User: The target is thiamine biosynthesis protein ThiS from Chloroflexota.

Target sequence: MIKIVINGLEQEMPEATTVKSYLDEMGFVGNYVAVAINGNIIDRKSFPEICFSNNDIVEIVRPVGGG

Starting nanobody, numbered sequentially along the chain: QVQLVESGGGLVQAGGSLRLSCAASGRTFRIIAMGWFRQAQGKEREFVATITSRLGIKYYTNSVKGRFTISRDDATNTVYLQMNSLKPEDTAIYYCAAEEPTDDEIESIFVDYDYWGQGTQVTVSS

Backbone model:
């Protein structure tokens, strides 16, 4: 298990959890969100391949005007 | 629909431990998270801990981190809350809850779950 912070909320997850797998389980629509890990914006094409690491600081946002 | 049955509550001295169980039955295939909420007398219901169904992602409210552990038995749709180092402030009715995905939202995994158990009383004496 690793510990990360997503949108200010600490959570524990398995090692090798991908950005895509997280978004899918949590009900995010992956093509409608922006993801930054430690201040670096992640390309949507990379969501299936990029894994979270212990102590990552993550921001997941919907584009403005989506409601 | 989904039915949730809690067990394991009781009276315990401060510093003691209890393990709560919540068995889910019925149409459980859409459940994306199960967790625990608690309500102390005279207070609003508050989130305690949740675990997601596929990845087993765990969330805890700050006041229980390091003392409570949520876990799940994948084969039985049963969720456990191991409560260690109990304090009088942990006294409350503990409710099991389960959530299905919504069509229109980025998550509210901490606020308004779809299914609720009847609750089990936990009382911690000083």
């Amino acid at each position: 298990m690793i510990k990360i912070v997503i949108n200010g909320l600490e959570q524990e997850m398995p090692e090798a959890t991908t950005v895509k797998s997280y978004l899918d389980e949590m009900g995010f629509v992956g093509n409608y969100v922006a993801v930054a890990i430690n201040g670096n914006i992640i390309d949507r094409k990379s969501f299936p391949e990029i894994c979270f690491s212990n102590n990552d600081i993550v921001e997941i946002v919907r584009p403005v005007g989506g409601g | 629909q989904v039915q949730l049955v809690e067990s394991g509550g009781g009276l315990v001295q401060a510093g003691g431990s209890l393990r709560l169980s919540c068995a889910a039955s019925g149409r459980t295939f859409r459940i994306i998270a199960m967790g625990w909420f608690r309500q102390a007398q005279g207070k609003e219901r508050e989130f305690v801990a949740t675990i997601t169904s596929r990845l087993g992602i765990k969330y805890y409210t700050n006041s229980v981190k390091g003392r409570f552990t949520i876990s799940r038995d994948d084969a039985t749709n049963t969720v456990y809350l191991q409560m260690n180092s109990l304090k009088p402030e942990d006294t409350a009715i503990y409710y099991c809850a389960a959530e299905e995905p919504t069509d229109d939202e980025i998550e509210s995994i901490f606020v308004d779950y779809d299914y609720w158990g009847q609750g089990t009383q936990v009382t911690v004496s000083s």

All structures and changes in binding here are computed predictions, and none has been confirmed by measurement.

The first round is K58V. The binder's Lys58, in CDR2, rests against the target's Met1 and shares a backbone hydrogen bond with its Glu12. What happens?

Reply: By the model, the variant is about as likely to bind, so the starting design remains the parent. Valine trades Met1 for contact with Glu12 and keeps the hydrogen bond, which needs no particular side chain.

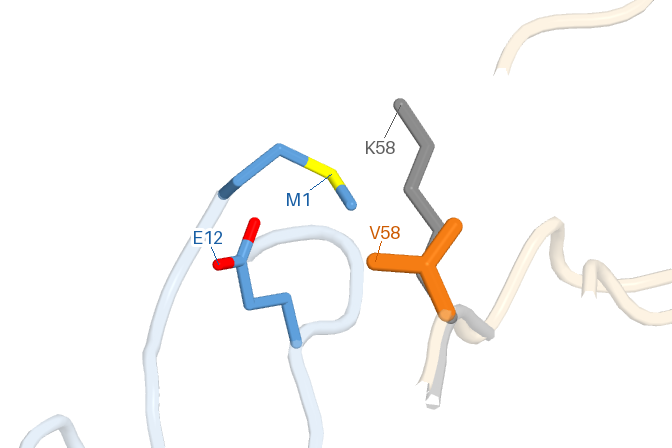
K58V beside target Met1 and Glu12, with the old side chain gray, the new one orange and target residues blue. In every panel, a dashed line is a polar contact in that particular model; the text counts only contacts that most of the models share.

User: What about T52I, I106P and I109F together? Thr52 in CDR2 hydrogen-bonds to and lies against target Glu25, while the CDR3 isoleucines have no steady contact.

Reply: This variant is much less likely to bind, by the model, and is dropped. It cannot be placed reliably on the target. Losing the threonine hydroxyl or reshaping CDR3 with proline could each contribute.

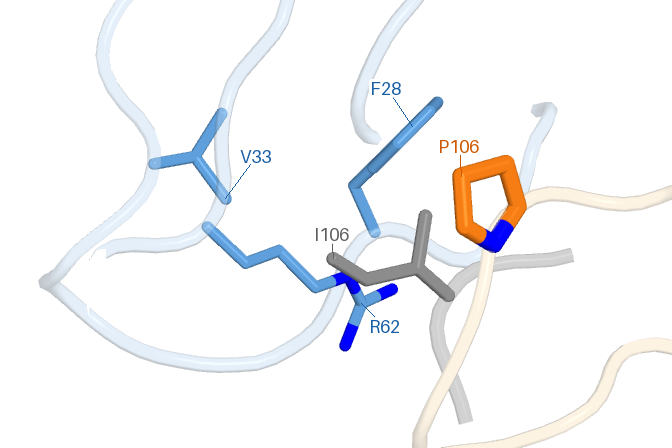
I106P with target Phe28, Val33 and Arg62.

User: And I32F? Ile32, in CDR1, only grazes the target's Glu25.

Reply: The model makes it more likely to bind, and it becomes the parent. Phe32 lies against target Glu25 and Met26, so the larger ring probably covers helix surface that isoleucine could not reach. The binder's Glu105 also meets Met26, while its Tyr59 leaves that residue.

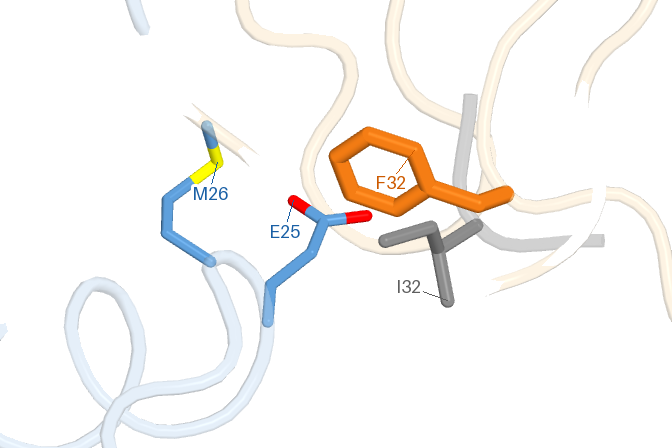
I32F next to target Glu25 and Met26.

User: Next is I57K. Ile57 in CDR2 sits against target Gln11, Met13 and Tyr22.

Reply: Binding becomes far less likely in the model, so the parent stays. No dependable pose emerges. Plausibly this largely nonpolar patch, where the target's strand meets its helix, is a poor place to bury a charge.

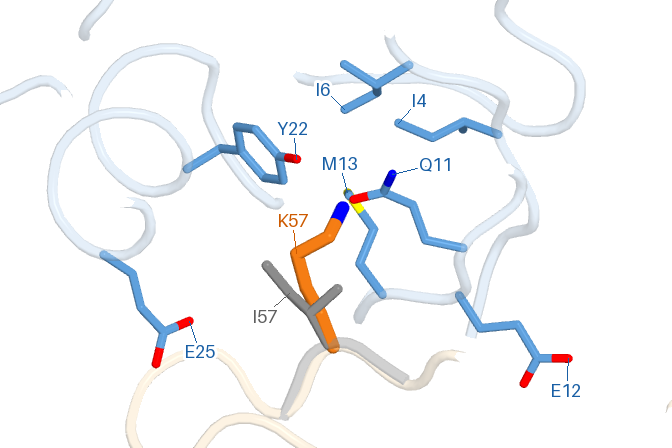
I57K laid onto the parent's pose, among target residues including Gln11, Met13 and Tyr22.

User: How do K58R, P101K, E105N and I106L fare? Lys58 contacts target Met1 and Glu12. In CDR3, Pro101 has no stable contact, and Glu105 and Ile106 both touch target Met26.

Reply: The combination is more likely to bind, by the model, and all four mutations carry forward. Arg58 and Leu106 keep their predecessors' contacts, while Lys101 and Asn105 have no lasting ones. Elsewhere, binder Tyr60 gains target Glu12, Thr102 gains Met26 and Asp104 gains Phe28, though Ile57 loses Met13. CDR3 may be settling closer to the target, but no single mutation can take the credit.

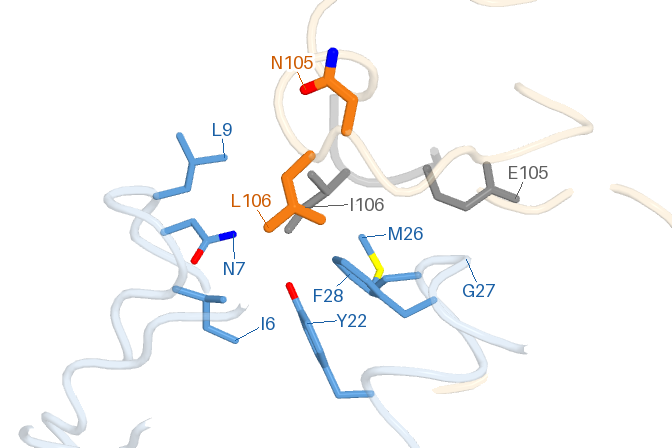
I106L and E105N near target residues including Leu9, Met26 and Phe28.

User: What does Y59R do? Tyr59 in CDR2 hydrogen-bonds to target Gln11 and leans on Gln11 and Met26.

Reply: It leaves the nanobody less likely to bind, according to the model, and is set aside. Arg59 rests on target Leu9 instead, and CDR3 loses contacts with Met26 and Phe28. A flexible, charged chain seems a poor substitute for the flat ring.

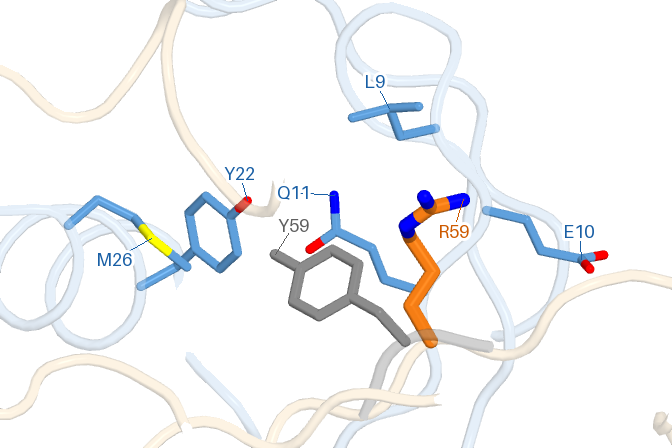
Y59R with target Leu9, Glu10, Gln11, Tyr22 and Met26.

User: And V111T, where the CDR3 valine has no regular contact with the target?

Reply: The modelled likelihood of binding is essentially unchanged, and the parent stays. Thr111 is also off the interface, which probably explains why a polar group of similar size is tolerated.

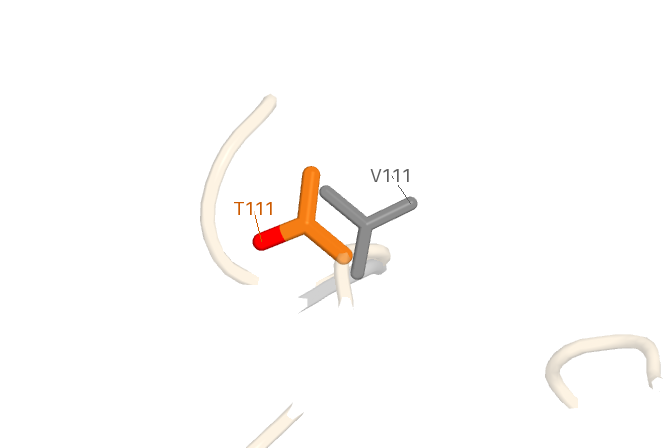
V111T, with no target residue close enough to draw.

User: Now Y59G, D104F and L106I. Tyr59 engages target Gln11 and Met26, Asp104 touches Phe28 and forms a salt bridge with Arg62, and Leu106 touches Met26.

Reply: By the model, these are much less likely to bind and are not kept. Gly59 only skims target Glu10 and Gln11, Phe104 moves to Met26 without the salt bridge, and Ile106 shifts to Phe28. Removing the ring at 59 is a plausible cause, though the mutations cannot be separated.

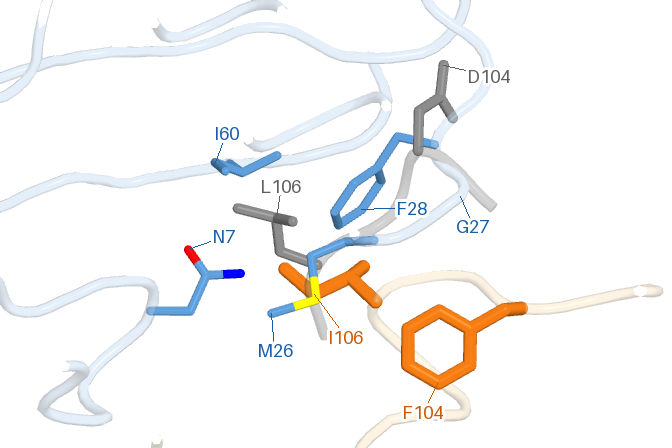
L106I and D104F, with the parent laid onto the new pose, near target residues including Met26, Gly27 and Phe28.

User: What about Y59D alone, replacing that same ring on target Gln11 and Met26?

Reply: The model finds binding far less likely, so Tyr59 stays. Aspartate hardly reaches target Leu9 and Glu10, and binder Thr102 and Asp104 lose contacts too. It is probably too short to fill the space, and its charge may sit badly near Glu10.

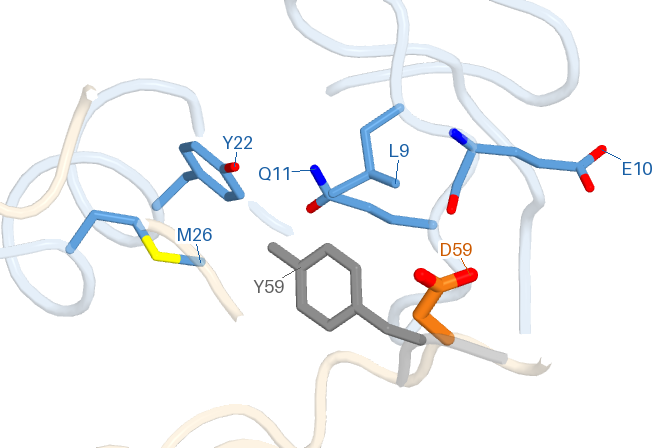
Y59D beside target Leu9, Glu10, Gln11, Tyr22 and Met26.

User: And T52I by itself? Thr52 still hydrogen-bonds to and presses against target Glu25.

Reply: It is much less likely to bind, by the model, and is discarded. Ile52 touches target Glu25 and Met26 but has no hydroxyl. The backbone hydrogen bonds from binder Ser53, Arg54 and Leu55 to Glu25 vanish as well, and a new salt bridge from Arg54 does not compensate. Threonine appears to organize the loop around this glutamate.

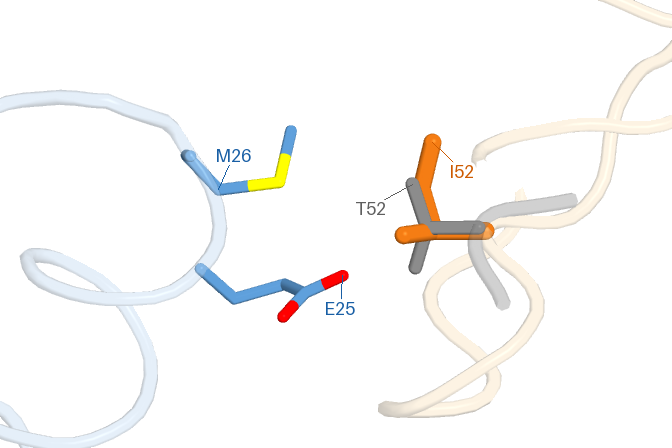
T52I next to target Glu25 and Met26.

User: The next round has F32R, R54K and L55G. Phe32 covers target Glu25 and Met26. Arg54 and Leu55 both touch Glu25 and bond to it through their backbones, and Leu55 also touches Ser21.

Reply: The modelled chance of binding falls sharply, and the parent stands. The backbone bonds survive, but Arg32 misses Met26 and Gly55 has no side chain to lay on the helix. This suggests that the bonds need packing around them, although no one mutation is singled out.

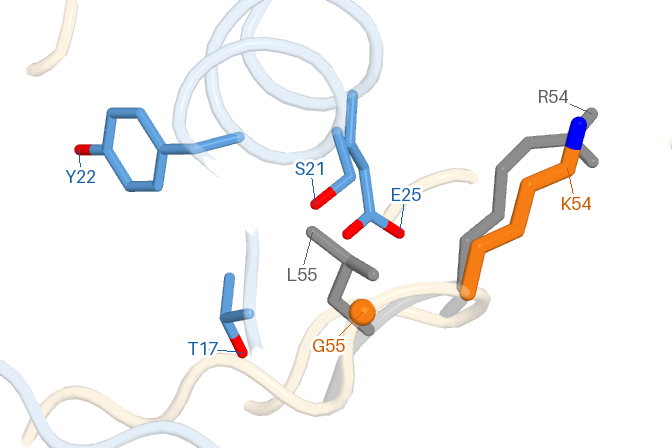
L55G and R54K with target Thr17, Ser21, Tyr22 and Glu25.

User: What of S53P, R54M and D103N? Ser53 and Arg54 bond to target Glu25 through their backbones, Arg54 also lies against it, and Asp103 has no consistent partner.

Reply: That variant is less likely to bind, by the model, and is left behind. Met54 keeps the arginine's contacts and Asn103 brushes target Met26 and Gly27, but Pro53 loses its bond and binder Phe32 comes off the helix. Proline lacks a backbone NH to donate, making it the natural suspect.

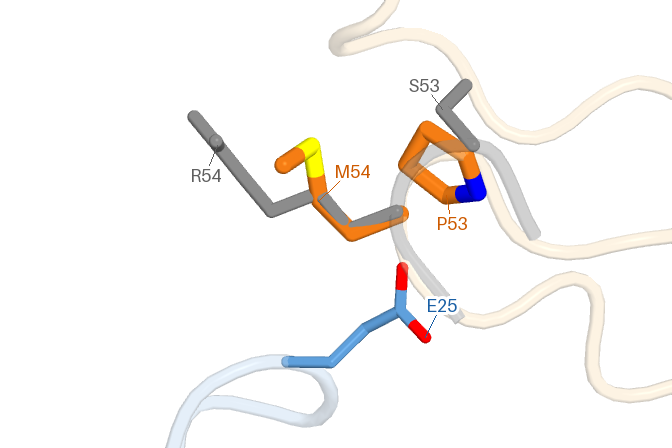
R54M and S53P around target Glu25.

User: Consider T52Y, L55A, I57T and F110I. On the target, Thr52 holds Glu25, Leu55 contacts Ser21 and Glu25, Ile57 contacts Gln11 and Tyr22, and Phe110 in CDR3 contacts Leu9.

Reply: The model rates this far less likely to bind, so none is kept. It finds no reliable bound arrangement. Crowding position 52 while shrinking the other, nonpolar side chains probably disturbs too much of the interface at once.

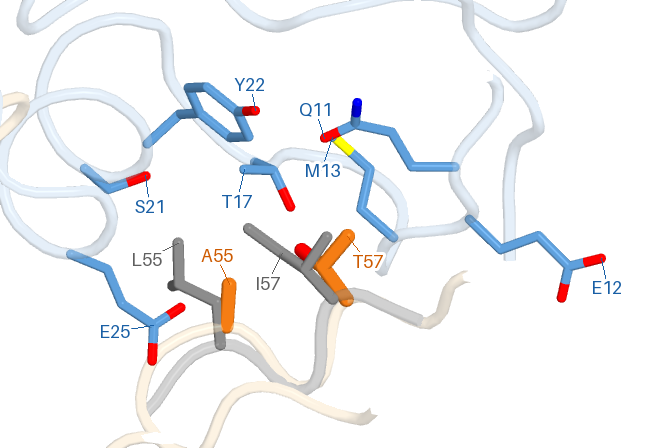
I57T and L55A laid onto the parent's pose, near target residues including Gln11, Ser21, Tyr22 and Glu25.

User: How about F32T, S53R and Y59F? Phe32 lies on target Glu25 and Met26, Ser53's backbone bonds to Glu25, and Tyr59 touches Met26 and hydrogen-bonds to Gln11.

Reply: It is about as likely to bind as the parent, by the model, and the parent is retained. Thr32 only grazes Glu25, Arg53 keeps the backbone bond, and Phe59 still rests on Gln11 and Met26 without a hydroxyl. The ring at 59 seems to matter more than its hydrogen bond. The contacts do not explain why losing Phe32 costs so little here.

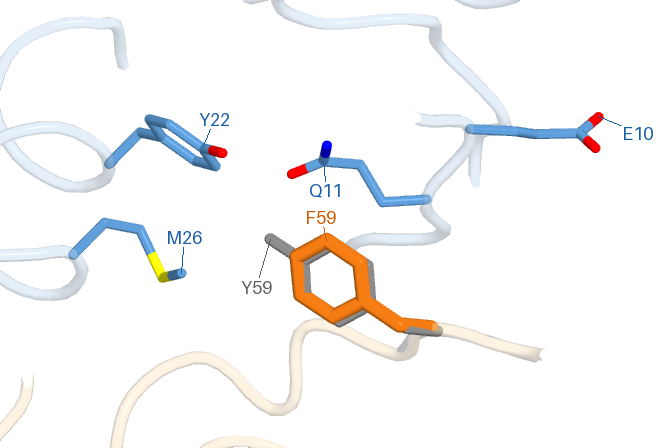
Y59F with target Glu10, Gln11, Tyr22 and Met26.

User: Then R58Y, T102L and D104W. Arg58 meets target Met1 and Glu12, Thr102 touches Met26 and hydrogen-bonds to its backbone, and Asp104 touches Phe28 and pairs with Arg62.

Reply: Binding is much less likely in the model, and the parent is unchanged. The variant has no trustworthy pose. Bulkier side chains may not fit where CDR3 approaches the target, but that is only an inference.

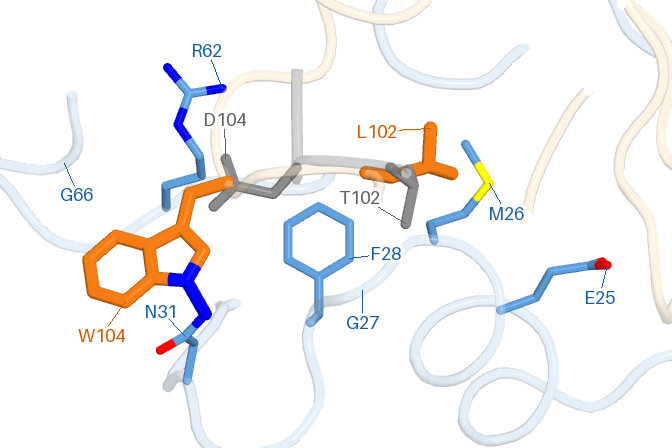
D104W and T102L near target residues including Met26, Gly27, Phe28 and Arg62.

User: What about T52R, I57L, D104N and I109L? On the target, Thr52 bonds to Glu25, Ile57 touches Gln11 and Tyr22, Asp104 meets Phe28 and Arg62, and Ile109 grazes Met26.

Reply: Together they are far less likely to bind, by the model, and are dropped. Leu57 shifts to target Met13, Tyr22 and Met26, and Leu109 finds Leu9, but Arg52 and Asn104 have no stable partners. Binder Ser53 and Leu55 lose their backbone bonds to Glu25. The new nonpolar contacts apparently do not offset the polar losses.

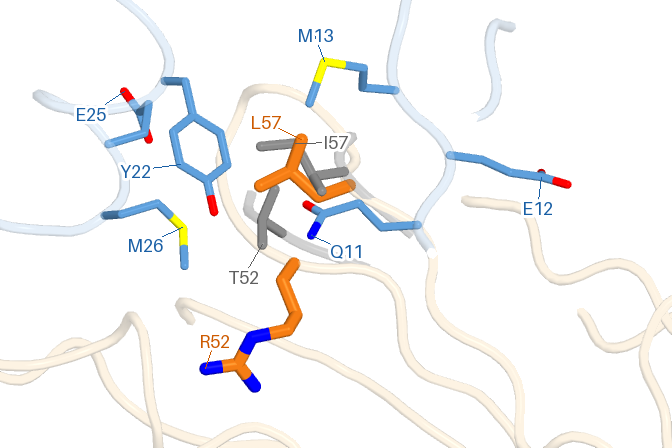
I57L and T52R among target residues including Gln11, Met13, Tyr22, Glu25 and Met26.

User: And F32K, T52K and Y59F? Phe32 covers target Glu25 and Met26, Thr52 bonds to Glu25, and Tyr59 engages Gln11 and Met26.

Reply: The model sees little change in the likelihood of binding, so the parent stays. Lys32 has no steady contact, Lys52 lies on target Met26, and Phe59 spans Leu9, Gln11 and Met26. Binder Ser53 and Leu55 lose their bonds to Glu25, while Arg54 gains a salt bridge to it. Similar changes accompanied large losses earlier, so the contacts leave this tolerance unexplained.

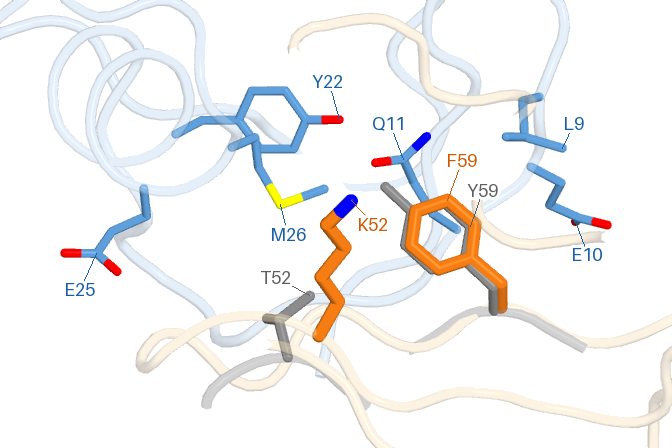
Y59F and T52K with target residues including Leu9, Gln11, Glu25 and Met26.

User: What happens with T52K, G56R and D103W? Thr52 bonds to target Glu25, Gly56 in CDR2 skims Met1, Glu12, Pro14 and Glu25, and Asp103 has no lasting contact.

Reply: This set is much less likely to bind, by the model, and is not carried forward. Lys52 touches target Glu25 and Met26, Arg56 and Trp103 make only glancing contact, and binder Leu55 loses its bond to Glu25. Since Lys52 was tolerated in other company, the result may depend on its partners, perhaps through the lost flexibility of Gly56.

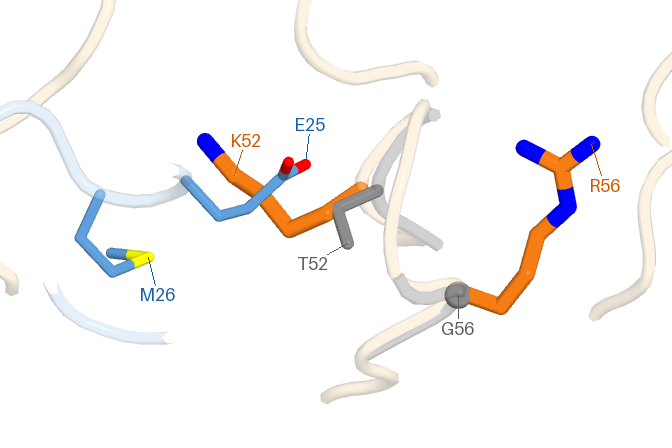
T52K and G56R near target Glu25 and Met26.

User: How do E99K, T102P and D104P fare in CDR3? Glu99 has no steady contact, Thr102 touches and bonds to target Met26, and Asp104 meets Phe28 and forms a salt bridge with Arg62.

Reply: The variant is more likely to bind, by the model, and becomes the parent. Lys99 stays off the interface. Pro102 lies on target Met26 and Gly27, Pro104 lies on Gly27, Phe28 and Arg62, and binder Leu106 now reaches Ile6 and Asn7. The prolines may stiffen the loop in a shape that fits, outweighing the lost hydrogen bond and salt bridge, though Lys99 could also contribute.

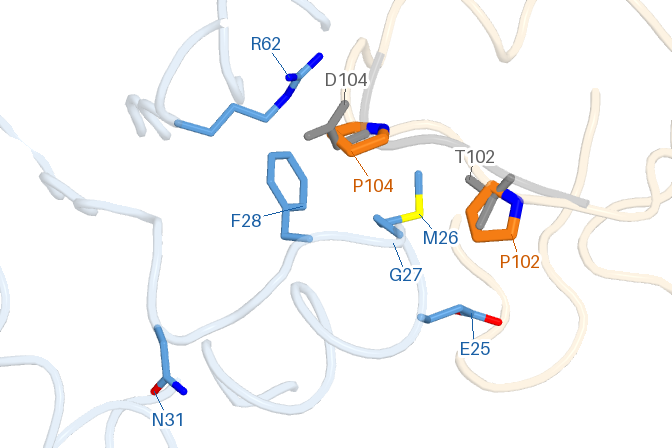
D104P and T102P against target residues including Met26, Gly27, Phe28 and Arg62.

User: Which design is best overall?

Reply: That last one, which carries I32F, K58R, E99K, P101K, T102P, D104P, E105N and I106L. By the model it is far more likely to bind than the starting nanobody, and its interface is predicted with confidence.

Final sequence: QVQLVESGGGLVQAGGSLRLSCAASGRTFRIFAMGWFRQAQGKEREFVATITSRLGIRYYTNSVKGRFTISRDDATNTVYLQMNSLKPEDTAIYYCAAKEKPDPNLESIFVDYDYWGQGTQVTVSS

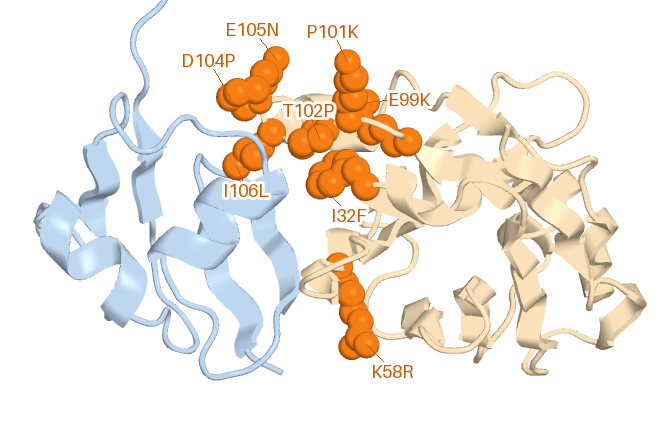
The whole final complex, with the target pale blue, the binder pale orange and side chains that differ from the start as orange spheres.

User: So what does this target want from a binder?

Reply: The predictions favor a CDR2 that cups the target's Glu25, using the hydroxyl of Thr52 and the backbone of residues 53 to 55, with Leu55 lying on the helix. They favor nonpolar Ile57 against target Gln11, Tyr22 and Met26, and an aromatic ring at 59. Position 58 bonds to target Glu12 through its backbone and accepts several side chains, while framework Lys65 pairs with target Glu10.

Around target Met26, Gly27 and Phe28, the predictions favor close nonpolar packing. Phe32 helps on its own, though it is replaceable in some combinations. Pro102, Pro104 and Leu106 arrive as parts of favorable sets, and Phe110 covers target Leu9.

The predictions argue against lysine at 57, losing the ring at 59 and, with one unexplained exception, replacing Thr52. On weaker evidence from combined mutations, they also disfavor proline at 53, shrinking Leu55, replacing Gly56 and placing large aromatic side chains at 104.